Side-chain substitutions in a minibinder against a MarR family regulator

The site on this target, a MarR family transcriptional regulator from Alphaproteobacteria, poses a mixed chemical problem. Long, charged side chains lie among small hydrophobic patches and exposed backbone, so a binder has to cover nonpolar surface while making up for the water it strips from polar groups.

The target sequence is: MDRTDTSLIAIRRILRSTEMYGRELARQAGLTAVQVRVLQIVAEAGHATPKTISTRMRVSQATITALIDRLKAKGMVIRQPSEIDRRQTNVTITDAGRAAVADAPDPLQQKYVAQFEALEDWEQAMIVAVLERVATMLDAPATDLAPLLDIGDLPKGPESA

The starting binder, 63 residues forming two helices, is: MTREERERAFDEREAEIERQYQQALDALLANYGKTLSEEQLDERFEAIEDRKAALMDALFAAQ

Here is the predicted structure of the unmutated complex.
Amino acid sequence: MDRTDTSLIAIRRILRSTEMYGRELARQAGLTAVQVRVLQIVAEAGHATPKTISTRMRVSQATITALIDRLKAKGMVIRQPSEIDRRQTNVTITDAGRAAVADAPDPLQQKYVAQFEALEDWEQAMIVAVLERVATMLDAPATDLAPLLDIGDLPKGPESA
Amino acid sequence: MTREERERAFDEREAEIERQYQQALDALLANYGKTLSEEQLDERFEAIEDRKAALMDALFAAQ
Repeated sequence: MDRTDTSLIAIRRILRSTEMYGRELARQAGLTAVQVRVLQIVAEAGHATPKTISTRMRVSQATITALIDRLKAKGMVIRQPSEIDRRQTNVTITDAGRAAVADAPDPLQQKYVAQFEALEDWEQAMIVAVLERVATMLDAPATDLAPLLDIGDLPKGPESA
Repeated sequence: MTREERERAFDEREAEIERQYQQALDALLANYGKTLSEEQLDERFEAIEDRKAALMDALFAAQ
């Protein structure tokens, strides 16, 4: 196994750890992992129809409706008539729902931080350098400024010259 | 086996695990959605998640 294979496997392990973190976050919020996935889709869109969610998750609308009903019972979403088509119902996230997917202290983050802060200074610096380099290789921003940089937030030079 | 063949095999197995998961979600409601309490359904959904996690663990252990 060469270094390319080893690095790909390491990346996959990191990504899998974040998925398993999603399950633990769901458990702390009293939700199943599939319920959290529905909630995340609604949060990303601002509002969504059951059909849109069904297409995104590749499961039946009957399944999505049942998951939405459960989330509504837990206070995580509400149903509102669409202003564009009153025959359709939009699913909208509540403040409680947004909190459940956005900001609970996570056991993976807590575990990582505790272990990272116990490392020697040189090892912390090495890990940060490697992570920032990999993020750059994958074209990920170092901060969440990508929306500001995509359209014209970049400074322009003297254009009248 | 080449790297490309190993990666394709991994991806194909991952996709099959995902397909089984999606089918299990739909089958749960089709077969038992009217007969189980909401708490029992949540427990069954979690069992489906546990199954997927175990299959993924086995996939990662095999690479």

Nothing here is measured in the laboratory: every structure is predicted, and every effect is judged from the model's assessment of the interface. Each mutant is built on and compared with the template, the best design up to that point, which is initially the starting binder. Target residues are marked as such, and all others belong to the binder.

E49K, in the second helix, is predicted to be very harmful. E49 rests against target A33 and hydrogen bonds to the backbone of target V34, whereas the lysine mutant cannot be placed on the target with confidence. A carboxylate can accept a hydrogen bond from a backbone amide and lysine cannot, which, along with the reversed charge, probably accounts for the loss.

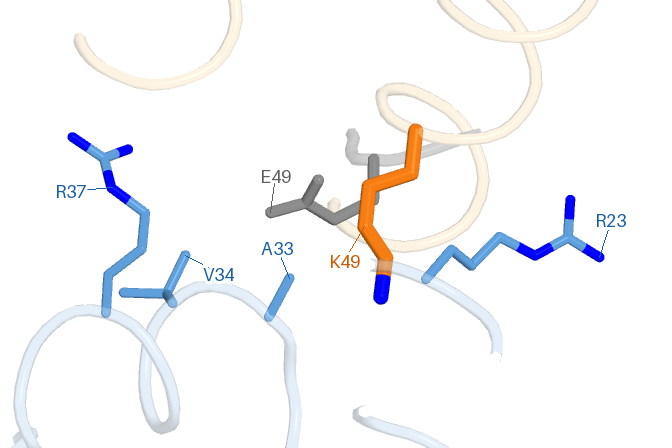
E49K beside target R23, A33, V34 and R37, with the old side chain in gray, the new one in orange and target residues in blue. In every panel, a dashed line is a polar contact in that particular model; the description keeps to bonds found in a majority of the models.

With E7N+F10Y+Q22L, all in the first helix, the modelled interface improves greatly. N7 replaces a salt bridge to target R12 with a hydrogen bond, and Y10 lies against that arginine as F10 does. L22 keeps the contact with target V59 and extends it to target R58, while F60 picks up target I9. Better nonpolar packing may contribute, but the substitutions cannot be credited separately. All three enter the template.

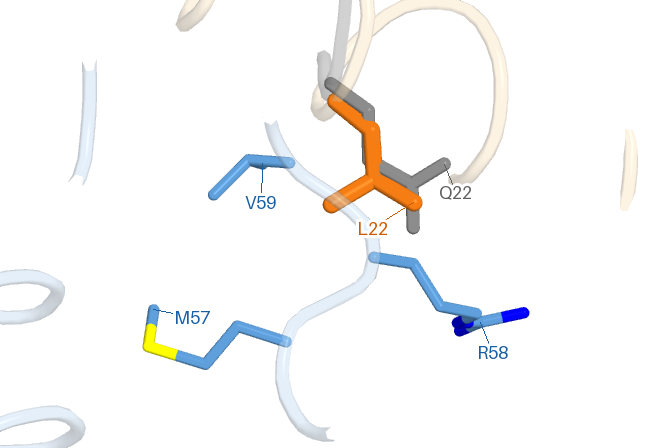
Q22L with target M57, R58 and V59.

E38G, in the second helix, makes the design more likely to bind, by the model. The glutamate's packing and salt bridge with target R70 give way to a hydrogen bond from the glycine backbone, and L41 now meets the same arginine. Removing the side chain may let target R70 settle closer to the helix. Far away, R3 trades its salt bridge with target D5 for simple packing. G38 is carried forward.

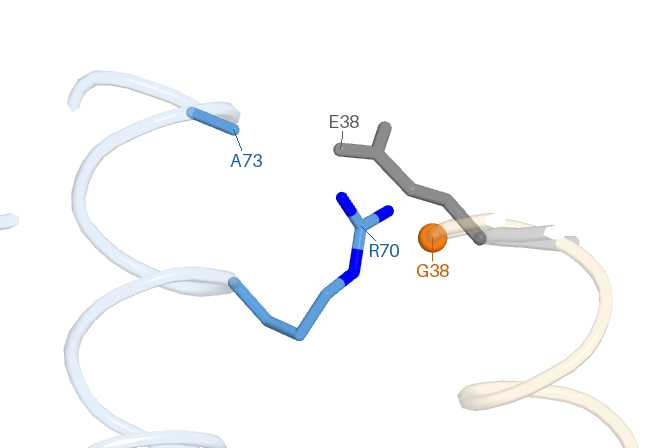
E38G with target R70 and A73.

Y10E+L22D+D57G causes the modelled interface to deteriorate severely, and no reliable bound arrangement emerges. The mutant gives up the ring that covers target R12, the leucine against target R58 and V59, and the aspartate paired with target R16. Glycine may also loosen the second helix. Any of these changes could be responsible, and none is kept.

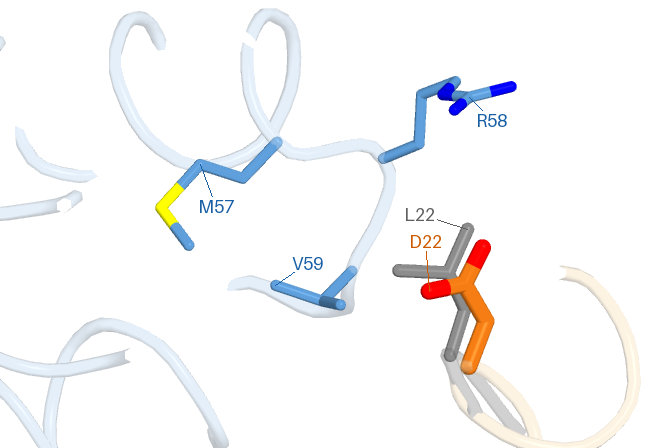
L22D laid onto the template's pose, with target M57, R58 and V59.

D26G, in the first helix, leaves the design far less likely to bind, by the model. D26 fits against target V59 and S60 and hydrogen bonds to target S60 and T63, including the serine's backbone. Glycine only grazes target T63, and L22 loses target V59. New contacts from L29 to target A62 and from D42 to target R70 do not compensate, suggesting that the aspartate's hydrogen bonds anchor this region.

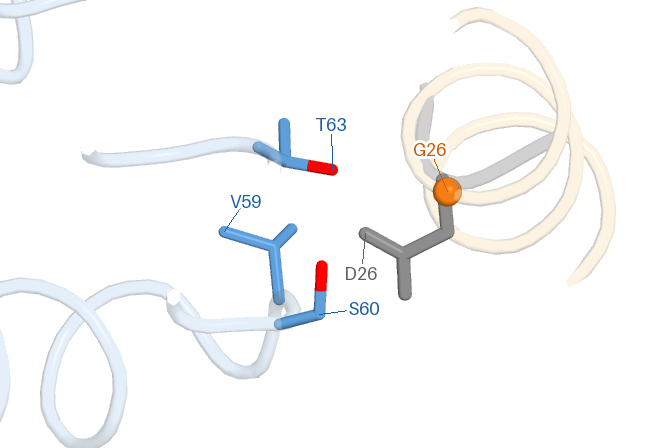
D26G with target V59, S60 and T63.

R3H+Y10E+D26N is predicted to be strongly harmful. H3 hydrogen bonds to target D5 but lacks the arginine's salt bridge to target D2. E10 hardly reaches target R12, which also loses its hydrogen bond with N7. N26 preserves the aspartate's hydrogen bonds, although L22 and L25 come away from target V59. The damage may therefore stem from the other substitutions as much as from neutralizing position 26.

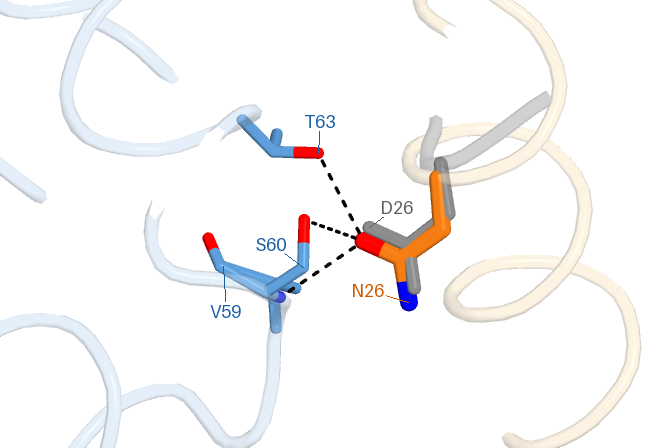
D26N with target V59, S60 and T63.

For D42I, in the second helix, the modelled interface deteriorates sharply. D42 hydrogen bonds to target Q35 and forms salt bridges with target R70 and K74. Isoleucine can do neither, and the model no longer settles on a convincing complex. A branched hydrocarbon appears poorly suited to this polar, positively charged cluster.

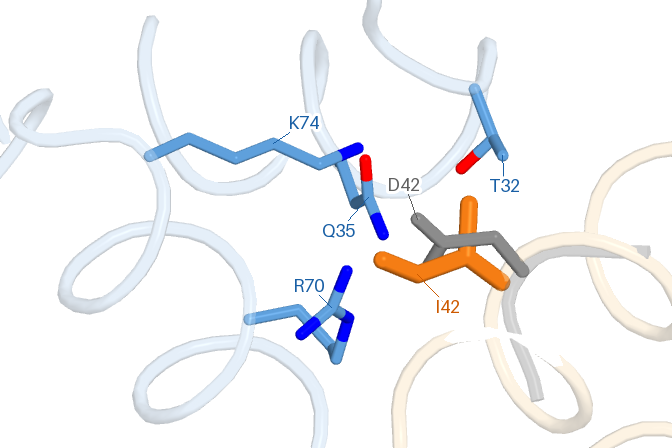
D42I laid onto the template's pose, with target T32, Q35, R70 and K74.

L22K is predicted to be harmless, though no better than the template. Lysine still lies along target R58 and V59, presumably using its methylene chain, and adds a hydrogen bond to the backbone of target M57. That gain may be offset by its positive charge near target R58 and by L25 losing target V59. The template keeps leucine.

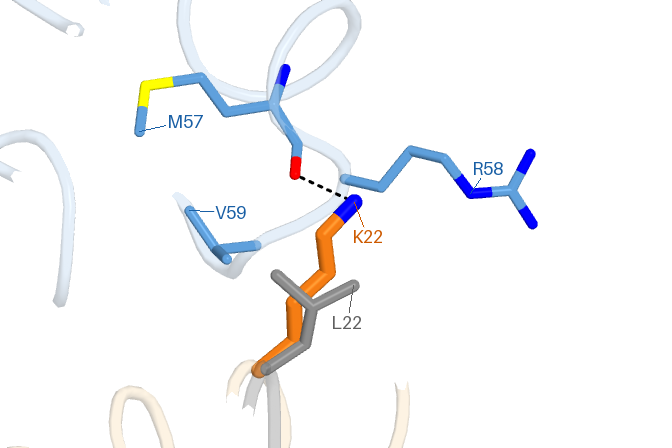
L22K with target M57, R58 and V59.

F60L, near the end of the second helix, leaves the modelled interface about as good as before. Phenylalanine spans target I9, R12, R13 and R16, while leucine reaches only target R12 and R16. A smaller hydrophobic side chain seems to provide enough cover here, but it brings no advantage and F60 stays.

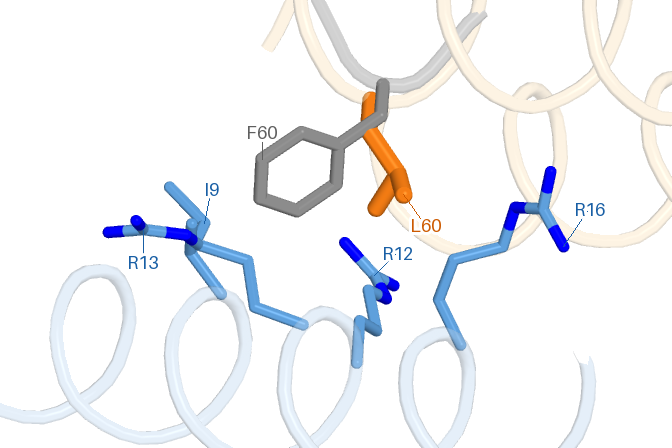
F60L with target I9, R12, R13 and R16.

The D42N mutant is much less likely to bind, by the model. Asparagine has nearly the shape of aspartate, yet it merely brushes target T32, Q35, R70 and K74, without the former hydrogen bond or salt bridges. G38 and L41 also lose hold of target R70. Together with D42I, this points to a need for negative charge at position 42, since polarity and size alone do not suffice.

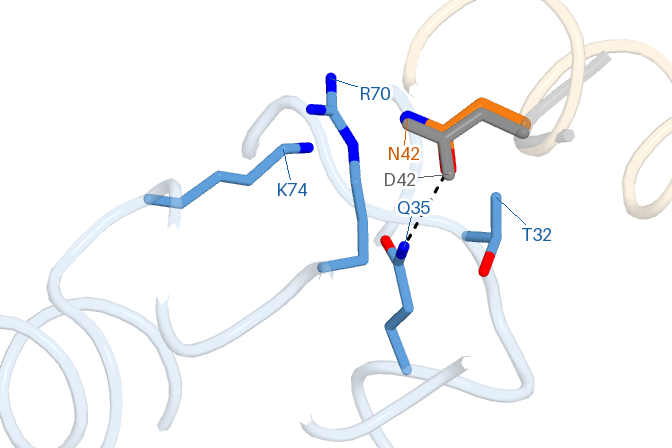
D42N with target T32, Q35, R70 and K74.

D26V+F45D+Q63E is predicted to be highly harmful, leaving the binder's placement uncertain. Valine cannot reproduce the hydrogen bonds of D26 to target S60 and T63. D45 puts a charge where a ring sits against target T32, V34 and L67, and E63 alters the terminal residue that meets target I9 and R12. In light of D26G, the change at position 26 could be sufficient, but the individual effects are unresolved.

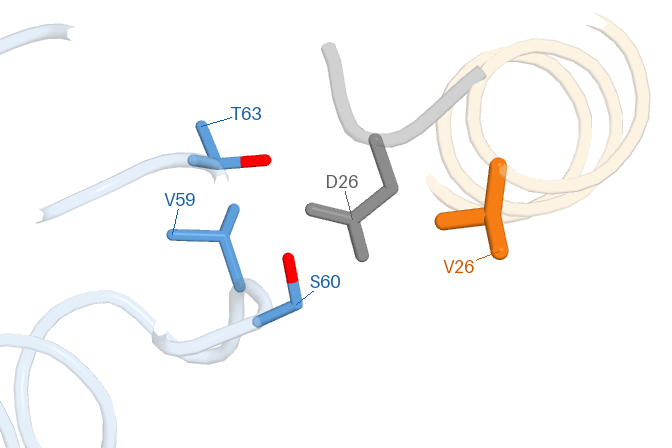
D26V laid onto the template's pose, with target V59, S60 and T63.

Q40E has no appreciable predicted effect. Neither glutamine nor glutamate at this second-helix position makes lasting contact with the target. Extra negative charge apparently offers little without a partner, and the substitution is not retained.

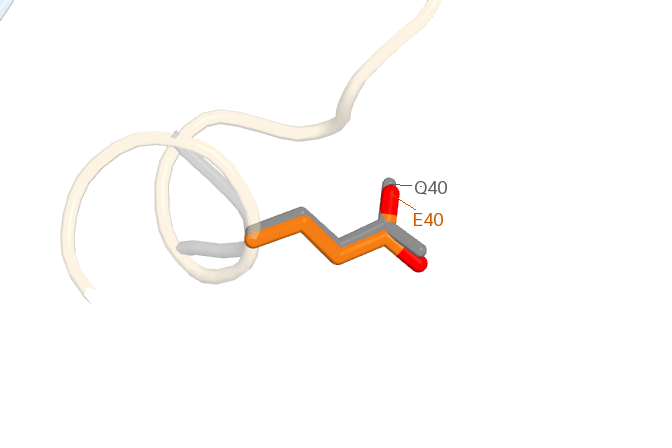
Q40E, with no target residue near enough to be drawn.

With L29V, in the first helix, the modelled interface improves. Leucine touches target T63 and A66, and valine keeps these while adding target A62. The shorter, branched side chain may sit more snugly against this stretch of small helical residues. The contacts explain the gain only partly, because L25 loses target V59 and L41 loses target R70. V29 joins the template.

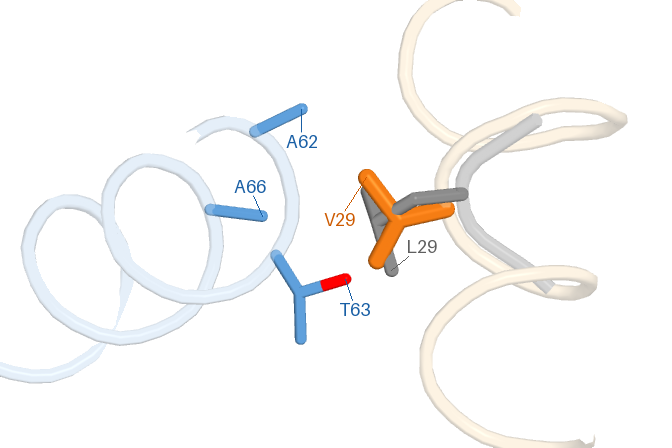
L29V with target A62, T63 and A66.

E4R, a charge reversal early in the first helix, is predicted to be harmless. Neither side chain engages the target consistently. The distant salt bridges from E46 and D50 to target R27 disappear without evident cost, which suggests that they contribute little. E4 remains in the template.

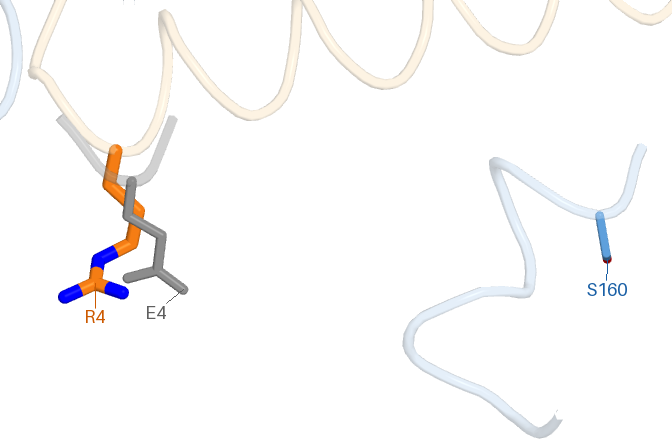
E4R with target S160.

D26W makes binding far less likely, by the model. The hydrogen bonds to target S60 and T63 vanish, and tryptophan instead meets target V130, outside the original site. N7, L22 and V29 also lose their respective contacts with target R12, V59 and A62. The bulky ring appears to shift the binder, and the result for glycine suggests that losing the aspartate is costly even without that bulk.

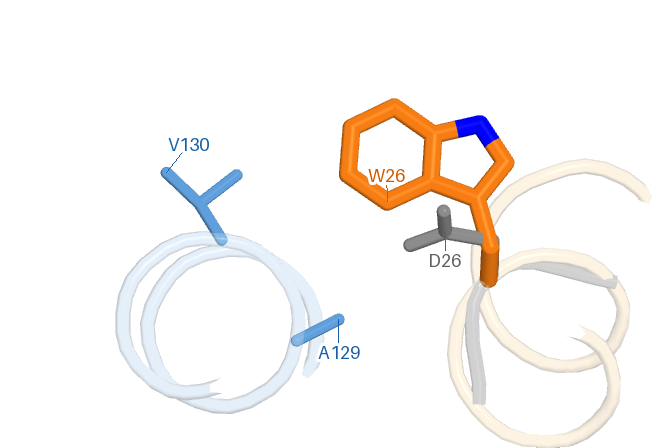
D26W with target A129 and V130, the old binder laid onto the new pose.

The E46D+E49D+A53D mutant is about as likely to bind as the template, by the model. D46 gives up the glutamate's salt bridges to target R23 and R27 and rests on target T32, while D53 forms a salt bridge to target R23, which alanine scarcely contacts. D49 keeps the hydrogen bond to the backbone of target V34 and also bonds to that of target A33. Gains and losses along the second helix may cancel, and the template is unchanged.

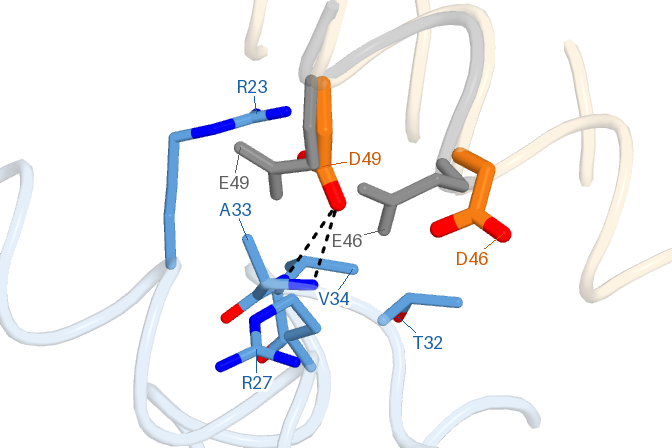
E49D and E46D with target R23, R27, T32, A33 and V34.

E18W, in the first helix, is predicted to be neither helpful nor harmful. Glutamate makes only glancing contact with target R58, and tryptophan reaches target L154, beyond the main site. This peripheral hydrophobic contact seems to add little, so it is not adopted.

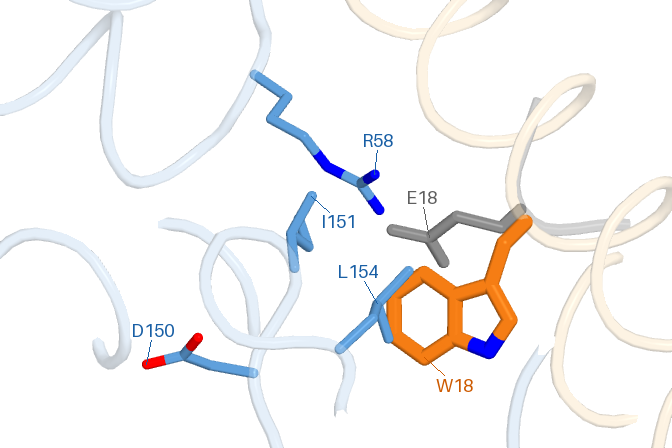
E18W with target R58, D150, I151 and L154.

Under F45L, the modelled interface holds steady. Leucine covers target T32, V34 and L67 just as phenylalanine does, and L41 regains target R70. This patch appears to accept nonpolar bulk without requiring an aromatic ring. The template keeps F45.

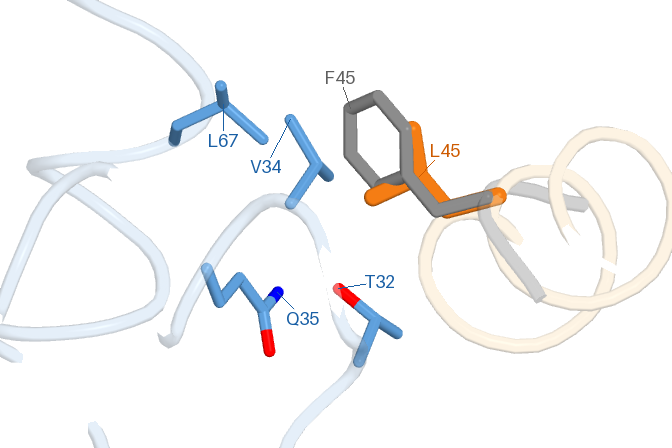
F45L with target T32, V34, Q35 and L67.

D11E, in the first helix, is predicted to be neutral and is not carried forward. Aspartate lies at the very edge of target R12, and the longer glutamate finds no regular partner. E46 and D50 again lose their salt bridges to target R27 with no apparent penalty.

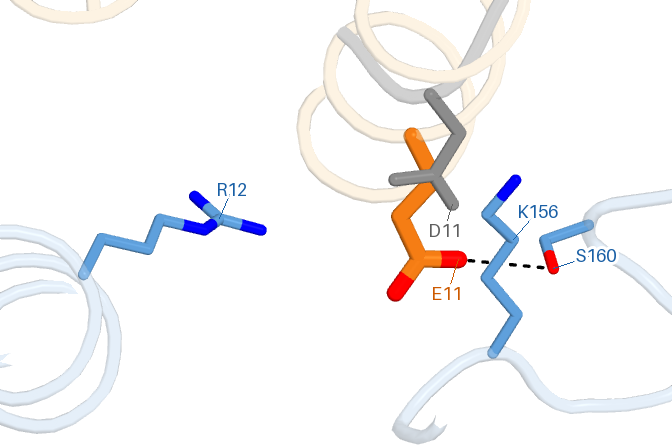
D11E with target R12, K156 and S160.

The best design overall carries E7N+F10Y+Q22L+L29V+E38G. By the model, it is far more likely to bind than the starting binder, and its interface is predicted with confidence.

Its sequence is: MTREERNRAYDEREAEIERQYLQALDALVANYGKTLSGEQLDERFEAIEDRKAALMDALFAAQ

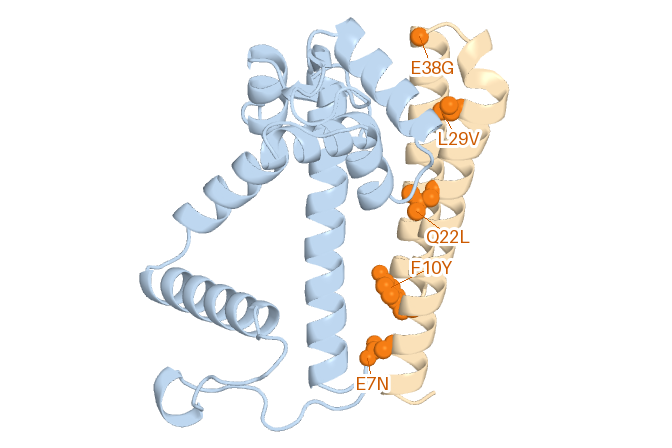
The whole final complex, with the target in pale blue, the binder in pale orange and side chains that differ from the start as orange spheres.

The predictions favor, above all, a binder with carboxylates in specific places. D26 hydrogen bonds to target S60 and T63, D42 engages target Q35, R70 and K74, and E49 meets the backbone of target V34. Single substitutions that remove any of these acids are very harmful in the model, even the conservative D42N, whereas aspartate at position 49 is tolerated in the combination tested. Other charges appear more negotiable: salt bridges to target R27 seem dispensable, and glycine is preferred to glutamate at position 38, where the backbone can meet target R70.

Around these anchors, the predictions favor moderate nonpolar packing: valine over leucine at position 29, phenylalanine or leucine at positions 45 and 60, and leucine or lysine at position 22 against target R58 and V59. The best design also holds N7 and Y10 against target R12 and D57 against target R16, although their separate contributions are untested. The substitutions tried at peripheral positions 4, 11, 18 and 40 offer no predicted gain. The changes to avoid are glycine or a bulky ring at position 26, a neutral residue at 42 and a positive one at 49. Acids at the packing positions 10, 22 and 45 are also suspect, though that evidence comes only from combined substitutions.